We start with a nanobody of 124 residues and the protein it is meant to grip, a bacterial plasmid stabilization protein. No laboratory measurements enter this talk: the structures and the effects on binding are all computational predictions. Residues are numbered straight along each chain, not by an antibody scheme.

The target sequence: MILKNVGSVPQTPIYLPEARNAVKKLPPAIKPSVKHGIERFINHPFDGKELVDELSSFRSIAIGKYRIIYMIIEKQRLIEIYFIGHRRDVYMSFKELLEKINKSPF
The starting nanobody: QVKLEESGGGLVQAGGSLRLSCAASERLTAFARMAWFRQAPGAEREFVAVITLLGGKTYYADSVKGRFTISRDNAKVTVYLQMNNLKREDTAVYFCAVREPTITGGGVESFDYWGQGTQVTVSS

Predicted starting complex, target first:
């Protein structure tokens, strides 16, 4: 990738395994609109809502009925996408994942 | 493949301090754990300390509690081990290790990547 704009470098976001699998499992009718929404959001990553409490390291952004949970790594100019899911259950599901992962420090 | 580079080892008098660093060659996710292990000559490798990259949750071997502190920088590519009040029994090669992703807890063999080690020698 050639850097042409100081202060902003567009790049493909990094998908964690759960998020990558979620994209693959999206209904075919909505998959293109979700992928397009992600492509737009990476140019404006700070537009996402900062989450609170145990999710305070993350942001989320809405694409239709779906939510993308991600982190911005400012110094490295990276976007890491951690979770994707339907608005009804995405936050509860992600909290459960984090709880499972953090059950042991190992 | 993630490469881990330890630094900061050396010779120190008992009661003294050292700070070890471990740098990862590529970005780790928020789910990663970074840990220190050590191995004295003729001994099995033993756990020293671990930190979760998300939330900074730490755990220490009983033998180092209160004397050693594990931490990481905001860039999330370097972990540190501050070793205070060093004792002769702390003499060992210290290894950095990384686990990604973490689904199970475990000992030495559940960590995916290992550094080459840095020697710490505590003299009286």
């Amino acid at each position: 990738m050639i850097l042409k704009n100081v202060g902003s470098v567009p790049q493909t976001p990094i998908y964690l395994p759960e998020a990558r699998n979620a994209v693959k499992k999206l209904p075919p009718a909505i998959k293109p609109s979700v992928k397009h929404g992600i492509e737009r959001f990476i140019n404006h990553p700070f537009d996402g809502k900062e989450l609170v409490d145990e999710l305070s390291s993350f942001r989320s952004i809405a694409i239709g009925k779906y939510r993308i949970i991600y982190m911005i790594i400012e110094k490295q100019r990276l976007i890491e996408i951690y979770f994707i899911g339907h608005r009804r259950d995405v936050y509860m599901s992600f909290k459960e994942l984090l709880e499972k992962i953090n059950k042991s420090p190992f | 493949q993630v490469k881990l580079e330890e630094s900061g080892g050396g010779l120190v008098q008992a009661g003294g301090s050292l700070r070890l660093s471990c740098a990862a060659s590529e970005r780790l996710t928020a789910f990663a754990r970074m840990a220190w292990f050590r191995q004295a000559p003729g001994a099995e490798r033993e756990f020293v300390a671990v930190i979760t990259l998300l939330g900074g949750k730490t755990y220490y071997a009983d033998s180092v509690k209160g004397r050693f502190t594990i931490s990481r920088d905001n860039a999330k590519v370097t972990v540190y081990l501050q070793m205070n009040n060093l004792k002769r029994e702390d003499t060992a090669v210290y290894f950095c290790a990384v686990r990604e992703p973490t689904i199970t807890g475990g000992g030495v063999e559940s960590f995916d990547y290992w550094g080459q080690g840095t020697q710490v020698t505590v003299s009286s």

In the starting model, all three of the nanobody's binding loops, the CDRs, touch the target. From CDR1, F31 lies against the target's L16, Y82, L98 and I101, while its neighbor A30 contacts Y82 and makes a hydrogen bond to it through the binder's own backbone. R27 rests on the target's I73, and T29 on L16. R33 reaches the tail of the target, where its side chain hydrogen-bonds to the backbone of I101, S104 and P105. From CDR2, L54 covers the target's F58 and L98, V50 and Y59 sit against P105, and K57 hydrogen-bonds to the backbone of N102. From CDR3, R99 and F111 share the target's F106 with the framework residue F47. So the binder meets a greasy patch, a chain end with exposed backbone, and some charged residues nearby.

Our first mutant is L28Y+F31I+G105N, with two replacements in CDR1 and one in CDR3. It is predicted to be severely damaging, and the starting design remains the current lead. Before the change, F31 covers L16, Y82, L98 and I101 on the target, while L28 and G105 have no steady contact. Afterwards the model can't place the binder with confidence, so there are no new contacts to trust. Isoleucine gives up the aromatic ring at 31, but three replacements arrive together and we can't say which one does the harm.

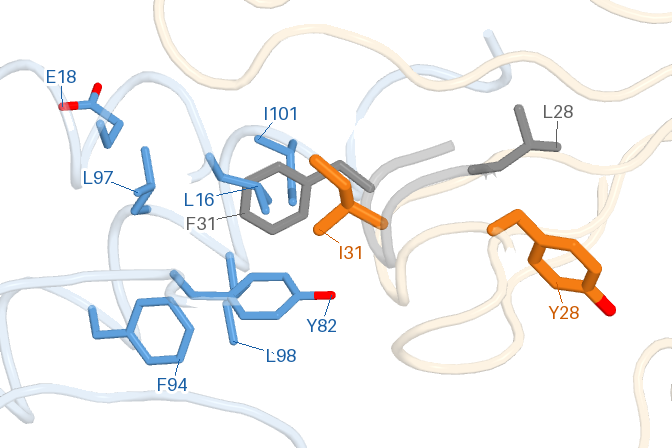
Close-up of F31I and L28Y, with the old side chains gray, the new ones orange, and target residues L16, E18, Y82, F94, L97, L98 and I101 blue. The close-ups each come from a single predicted structure, whose polar contacts are dashed; only those that persist from model to model count as bonds in the text.

Next comes Y59F+I103D, one replacement in CDR2 and one in CDR3. This pair is predicted to improve binding, and it becomes the current lead. Y59 touches only P105 on the target; F59 touches K103, S104 and P105. Phenylalanine is tyrosine without its polar hydroxyl, which probably suits contact with a proline. Position 103 of the binder has no steady contact before or after, so the share owed to the new aspartate is unknown. Elsewhere, F31 picks up the target's F94, while K57 loses its hydrogen bond to the backbone of N102.

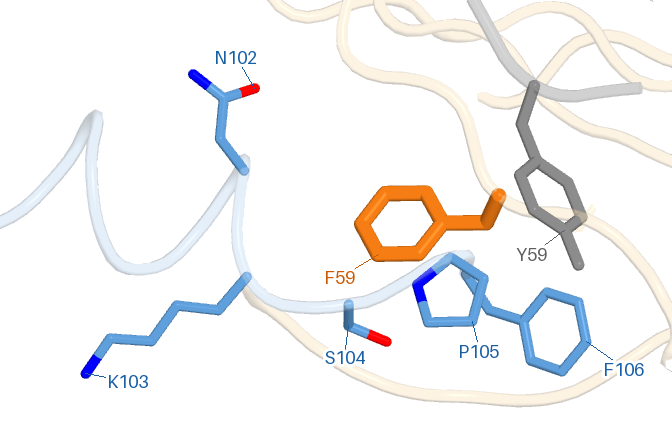
Close-up of Y59F, with target residues N102, K103, S104, P105 and F106.

V50L is a single replacement in CDR2. It is predicted to impair binding, so the current lead stays. V50 sits against the target's P105, and L50 still does. What goes missing is next door: F59 no longer touches K103. Leucine is larger than valine, and the extra bulk may disturb its neighbors, although one lost contact is thin evidence for that.

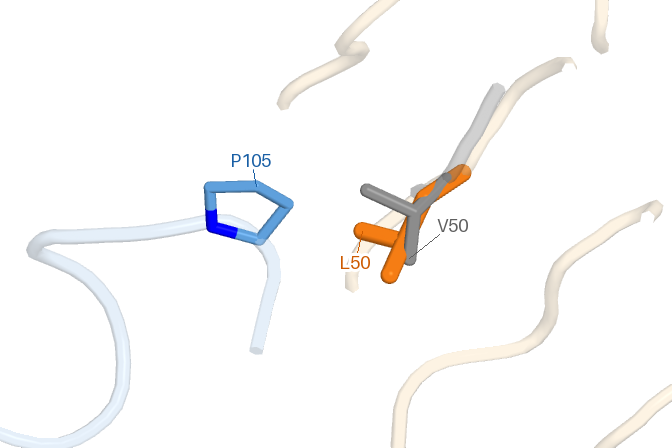
Close-up of V50L, with target residue P105.

The mutant R99D+T102S changes two CDR3 positions. Its predicted effect is strongly damaging, and we keep the lead we had. R99 lies against the target's F106, and D99 has no steady contact. T102 rests on P17, whereas S102 makes only glancing contact with P17, E18 and L97. R33 also loses its hydrogen bond to the backbone of S104 and its packing on F106. There are gains, with F37 reaching F106 and T52 reaching N102, but they don't make up the difference. Aspartate is shorter than arginine and carries the opposite charge, which plausibly explains the lost cover over F106; the share due to T102S can't be separated.

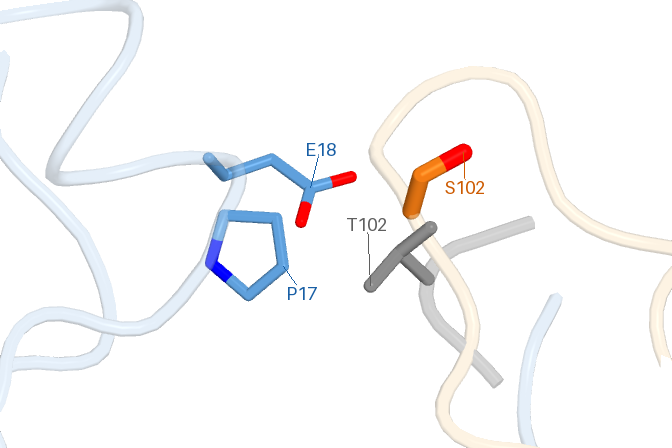
Close-up of T102S, with target residues P17 and E18.

Now R33V+V50I+G107V, one replacement in each CDR. It is predicted to impair binding severely, and the current lead is unchanged. In that lead, the side chain of R33 hydrogen-bonds to the backbone of the target's I101, S104 and F106, and also packs against I101 and F106. V50 touches P105, and G107 only grazes F106. With the three replacements, no reliable arrangement of the complex emerges. Valine can't make the side-chain hydrogen bonds that R33 makes, a likely part of the trouble, though the other two changes may contribute.

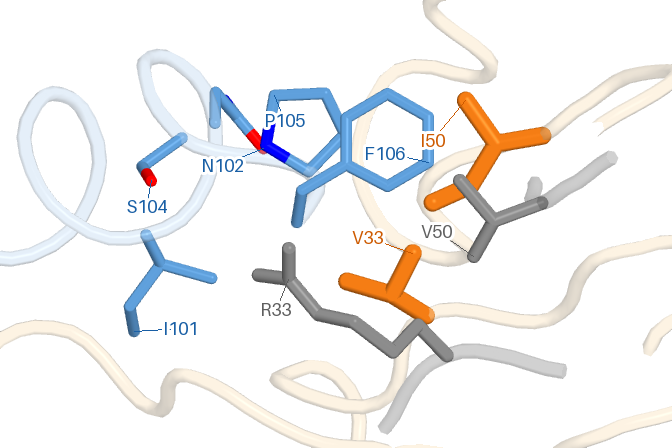
Close-up of R33V and V50I, with target residues I101, N102, S104, P105 and F106.

F31L+G105S pairs a CDR1 replacement with one in CDR3. It is predicted to be tolerated, with binding about level, and the current lead is not replaced. F31 spans L16, Y82, F94, L97, L98 and I101 on the target; L31 keeps L16, Y82 and I101. G105 has a slight contact with F106, and S105 has no steady one. Leucine is smaller than phenylalanine but still greasy, which may be why losing half the listed contacts costs so little here.

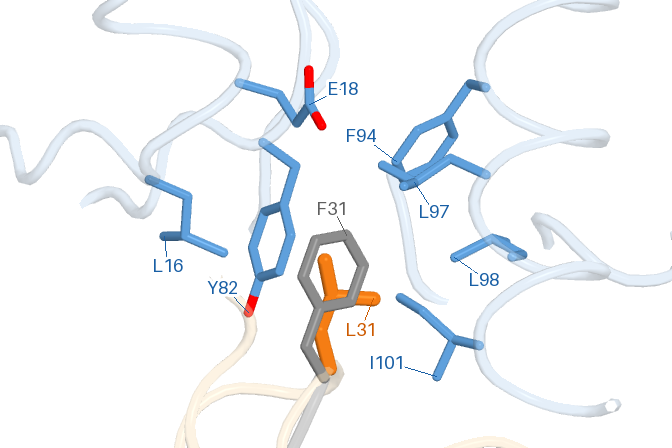
Close-up of F31L, with target residues L16, E18, Y82, F94, L97, L98 and I101.

L54F stands alone, in CDR2. It is predicted to be advantageous, and this mutant is the new current lead. L54 covers the target's F58 and L98. F54 keeps both, and the binder's backbone at this position now hydrogen-bonds to N102. R33 also gains packing on P105. A larger aromatic side chain fits a surface made of phenylalanine and leucine, a reasonable explanation for the gain, and with only one replacement the credit is clear.

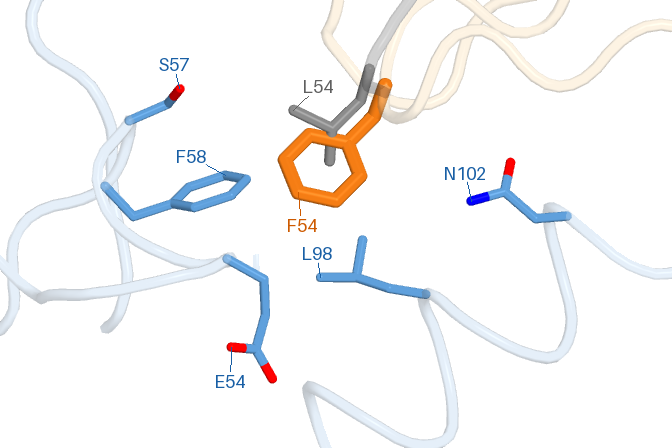
Close-up of L54F, with target residues E54, S57, F58, L98 and N102.

In F31V+F59R+D103G, each CDR takes one replacement. The prediction is strongly damaging, and the L54F mutant stays in front. F31 has its broad greasy contact, F59 lies on K103, S104 and P105 of the target, and D103 of the binder has no steady contact. After the changes, the interface is no longer modelled with confidence. Arginine at 59 would put a positive charge where the binder meets the target's own positively charged K103, so repulsion is a fair suspect, but not an isolated one.

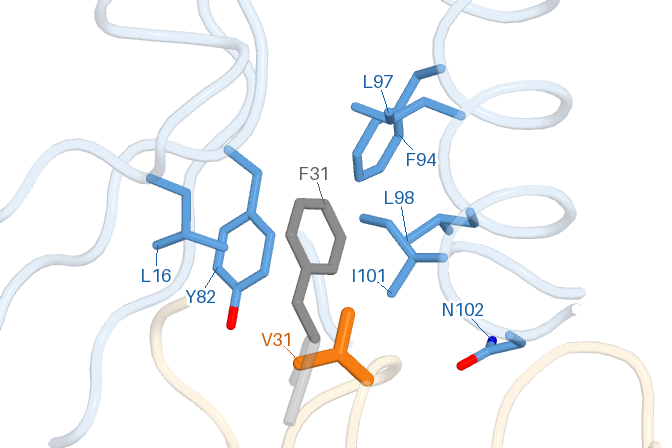
Close-up of F31V, with target residues L16, Y82, F94, L97, L98, I101 and N102.

R27L+F54M+F59L replaces one CDR1 residue and two in CDR2. It is predicted to be heavily damaging, and the lead carries on as before. R27 packs on the target's I73 and forms a salt bridge with E80. F54 covers F58 and L98, with its backbone bonded to N102, and F59 sits on K103, S104 and P105. None of these contacts can be read with confidence in the mutant. Leucine has no charge to offer E80, which probably hurts, while two aromatic rings disappear at the same time.

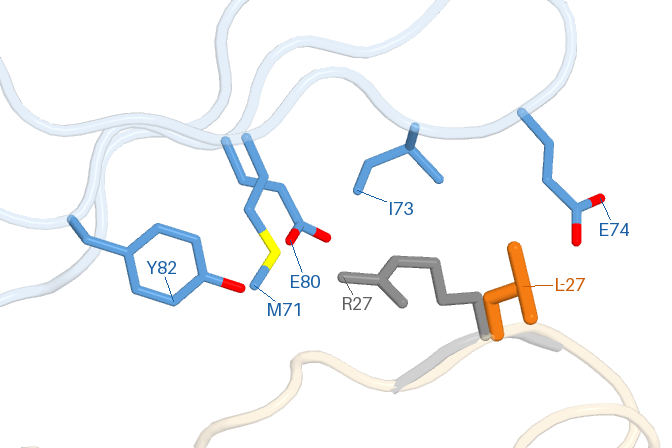
Close-up of R27L, with the variant laid onto the earlier design's pose and target residues M71, I73, E74, E80 and Y82.

With R33M+F54D, we change one position in CDR1 and one in CDR2. Binding is predicted to be badly impaired, and the current lead holds its place. R33 hydrogen-bonds through its side chain to the backbone of I101, S104 and P105, and packs on P105 and F106. F54 covers the target's F58 and L98. The mutant gives no dependable complex. Aspartate puts a negative charge against a greasy surface, and methionine removes the positive charge at 33; either could be costly, and the pair doesn't tell us which matters more.

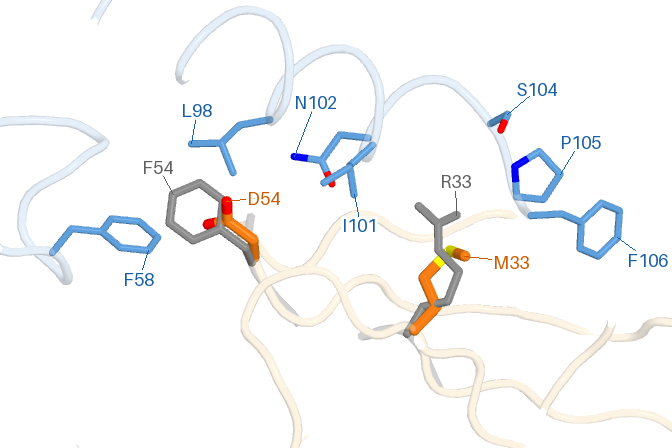
Close-up of R33M and F54D, with the variant laid onto the earlier design's pose and target residues F58, L98, I101, N102, S104, P105 and F106.

A30L+F31L+R33K rebuilds three positions in CDR1. It is predicted to improve binding and takes over as the current lead. A30 touches only Y82 on the target, while L30 reaches F58, M71 and Y82 and keeps the backbone hydrogen bond to Y82. L31 holds L16, Y82 and I101 but gives up F94, L97 and L98. K33 hydrogen-bonds to the backbone of I101, S104 and F106 and packs on I101, though it loses R33's packing on P105 and F106. F59 adds N102. The larger greasy side chain at 30 is a plausible source of the gain, but the three replacements are not separated.

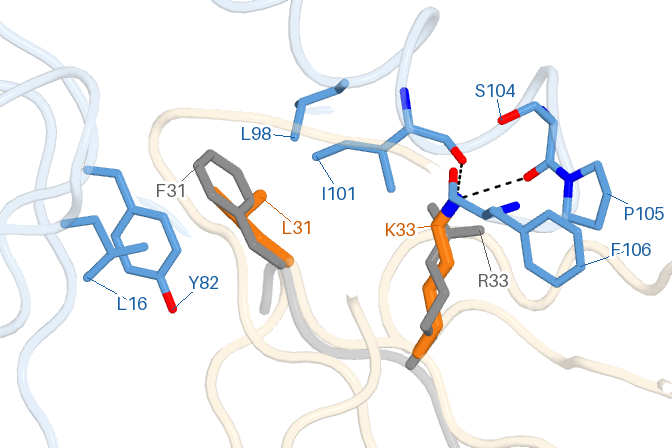
Close-up of F31L and R33K, with target residues L16, Y82, L98, I101, S104, P105 and F106.

The mutant R27G+V50K+F54W has one replacement in CDR1 and two in CDR2. It is predicted to be severely damaging, so the CDR1 triple mutant remains the lead. R27 has its salt bridge to the target's E80, V50 touches P105, and F54 covers F58 and L98. Once all three change, the predicted complex is too uncertain to read. Glycine has no side chain with which to answer E80, a likely loss. Tryptophan keeps an aromatic group at 54, but in this company we can't judge it.

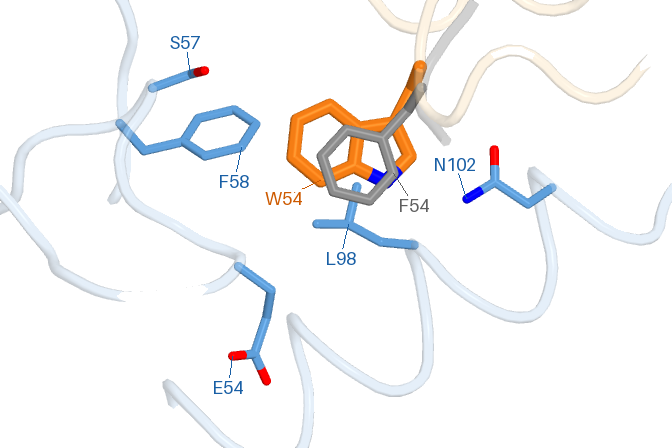
Close-up of F54W, with target residues E54, S57, F58, L98 and N102.

L30F+T102V joins a CDR1 replacement to one in CDR3. It is predicted to impair binding, and the current lead stands. F30 keeps everything L30 has, namely F58, M71, Y82 and the backbone hydrogen bond to Y82, and adds S57. T102 has a marginal contact with the target's P17, and V102 has none that is steady. On contacts alone, we would not expect a clear loss, so the reason stays open.

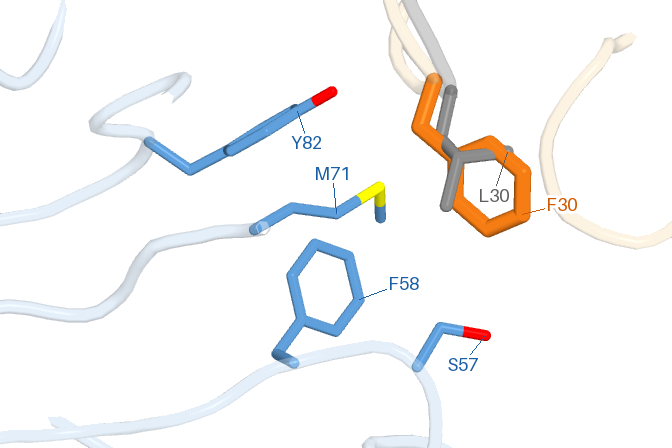
Close-up of L30F, with target residues S57, F58, M71 and Y82.

R27L+L31Y changes two residues of CDR1. The predicted effect is strongly damaging, and the lead does not move. R27 packs on I73 and pairs with the target's E80; L31 lies on L16, Y82 and I101. In the mutant, the model offers no trustworthy placement. Losing the charge opposite E80 is again a likely cost, while tyrosine brings a polar hydroxyl to a greasy patch. The two effects remain tangled.

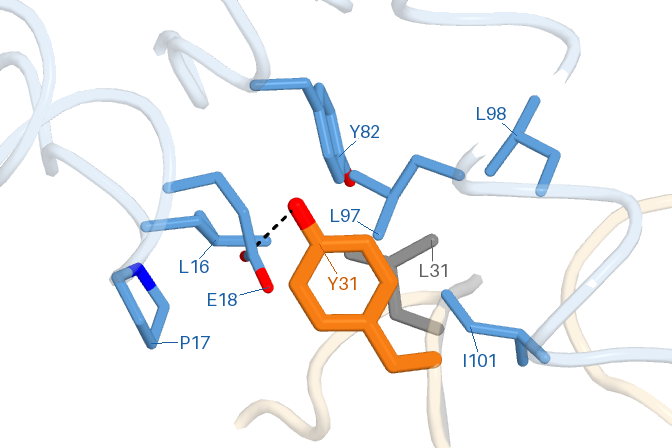
Close-up of L31Y, with target residues L16, P17, E18, Y82, L97, L98 and I101.

L31R is a lone replacement at that same CDR1 position. It is predicted to be severely damaging, and the current lead is kept. L31 rests against L16, Y82 and I101 of the target, and with arginine there the complex is no longer predicted confidently. Here nothing else changes, so the loss belongs to this replacement. The likely reason is simple: a positive charge is a poor match for a mostly greasy surface.

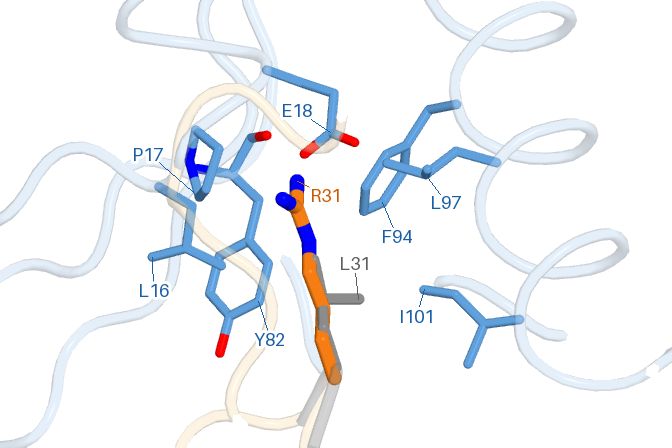
Close-up of L31R, with the variant laid onto the earlier design's pose and target residues L16, P17, E18, Y82, F94, L97 and I101.

L31I, also single, exchanges one greasy side chain for another of equal size. It is predicted to impair binding, though less drastically than arginine does, and the lead is retained. I31 touches the same three target residues as L31: L16, Y82 and I101. The contacts don't explain the loss. Isoleucine branches closer to the backbone, so its shape may fit less well, but that is only a guess.

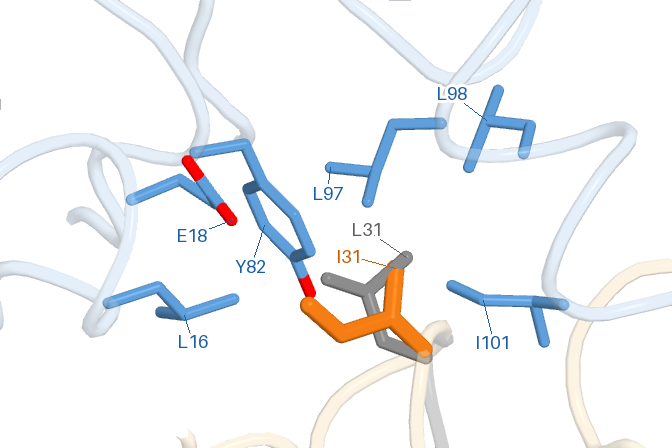
Close-up of L31I, with target residues L16, E18, Y82, L97, L98 and I101.

K57Q+R99Y+G107L makes one replacement in CDR2 and two in CDR3. It is predicted to be damaging, and the current lead survives. Q57 still packs on the target's N102, as K57 does. R99 lies on F106, but Y99 has no steady contact. G107 brushes F106, whereas L107 lightly touches E18 and K100. K33 also loses its hydrogen bond to the backbone of F106. The weakened hold on F106 probably matters, though no single replacement can be blamed.

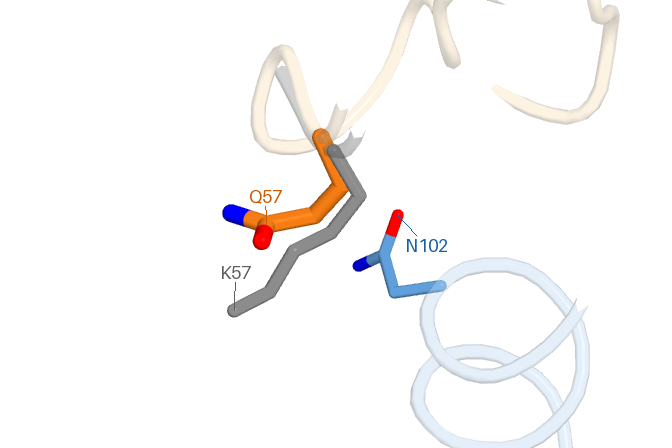
Close-up of K57Q, with target residue N102.

R99G+P101S alters two CDR3 positions. It is predicted to impair binding severely, and the lead is not displaced. R99 packs on the target's F106; G99 does not. P101 has a faint contact with P17, and S101 has no steady one. K33 loses its hydrogen bonds to the backbone of S104 and F106, and F111 comes off F106. T102 gains L97 and I101, which doesn't compensate. Glycine has no side chain to cover F106, a likely part of the loss, but P101S may share the blame.

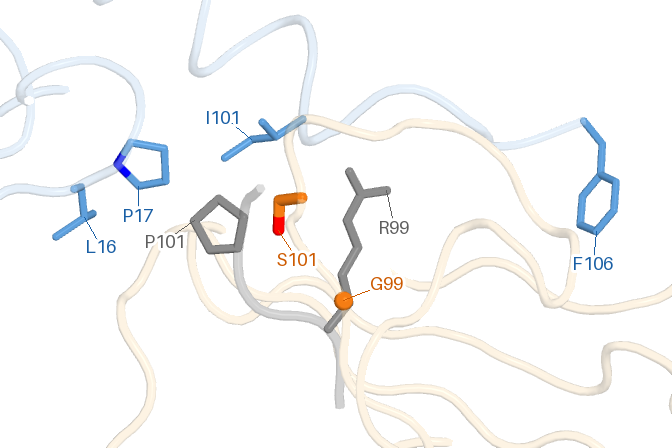
Close-up of R99G and P101S, with target residues L16, P17, I101 and F106.

That leaves the A30L+F31L+R33K mutant as the best design overall. It also carries Y59F, I103D and L54F, and is predicted to bind far better than the starting nanobody.

The final nanobody: QVKLEESGGGLVQAGGSLRLSCAASERLTLLAKMAWFRQAPGAEREFVAVITLFGGKTFYADSVKGRFTISRDNAKVTVYLQMNNLKREDTAVYFCAVREPTDTGGGVESFDYWGQGTQVTVSS

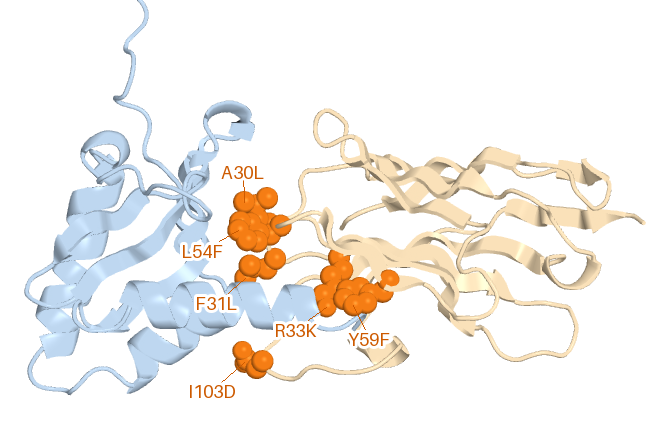
The whole final complex, with the target pale blue, the binder pale orange, and the side chains that differ from the start shown as orange spheres.

So what does this target want from a binder? At its greasy patch, the predictions favor leucine at 30, reaching F58, M71 and Y82, and phenylalanine at 54, over F58 and L98. At 31 they accept phenylalanine or leucine. Arginine there is predicted to be severely damaging on its own, and isoleucine moderately so. Being greasy is therefore necessary at 31, but not enough.

At the target's tail, the predictions favor phenylalanine at 59, against N102 through P105, and a small valine at 50, against P105. Position 33 seems to need a long, positively charged side chain that can bond to exposed backbone: arginine and lysine both appear in leading designs, while valine and methionine appear only in mutants that fail badly. Arginine at 99 helps cover F106, and every mutant that replaces it is predicted to do worse, always with other changes present.

On the charged side, keep arginine at 27 facing E80. Leucine and glycine there occur only in severely damaged mutants, though never alone. Aspartate at 103 is modelled with a hydrogen bond to the target's N21 in the final design, a modest reason to keep it.

What to avoid, then, is charge against the greasy patch, lost positive charge at 27 or 33, and bare space over F106. Treat a preserved contact list with caution too: V50L and L31I keep their own contacts and are still predicted to bind less well.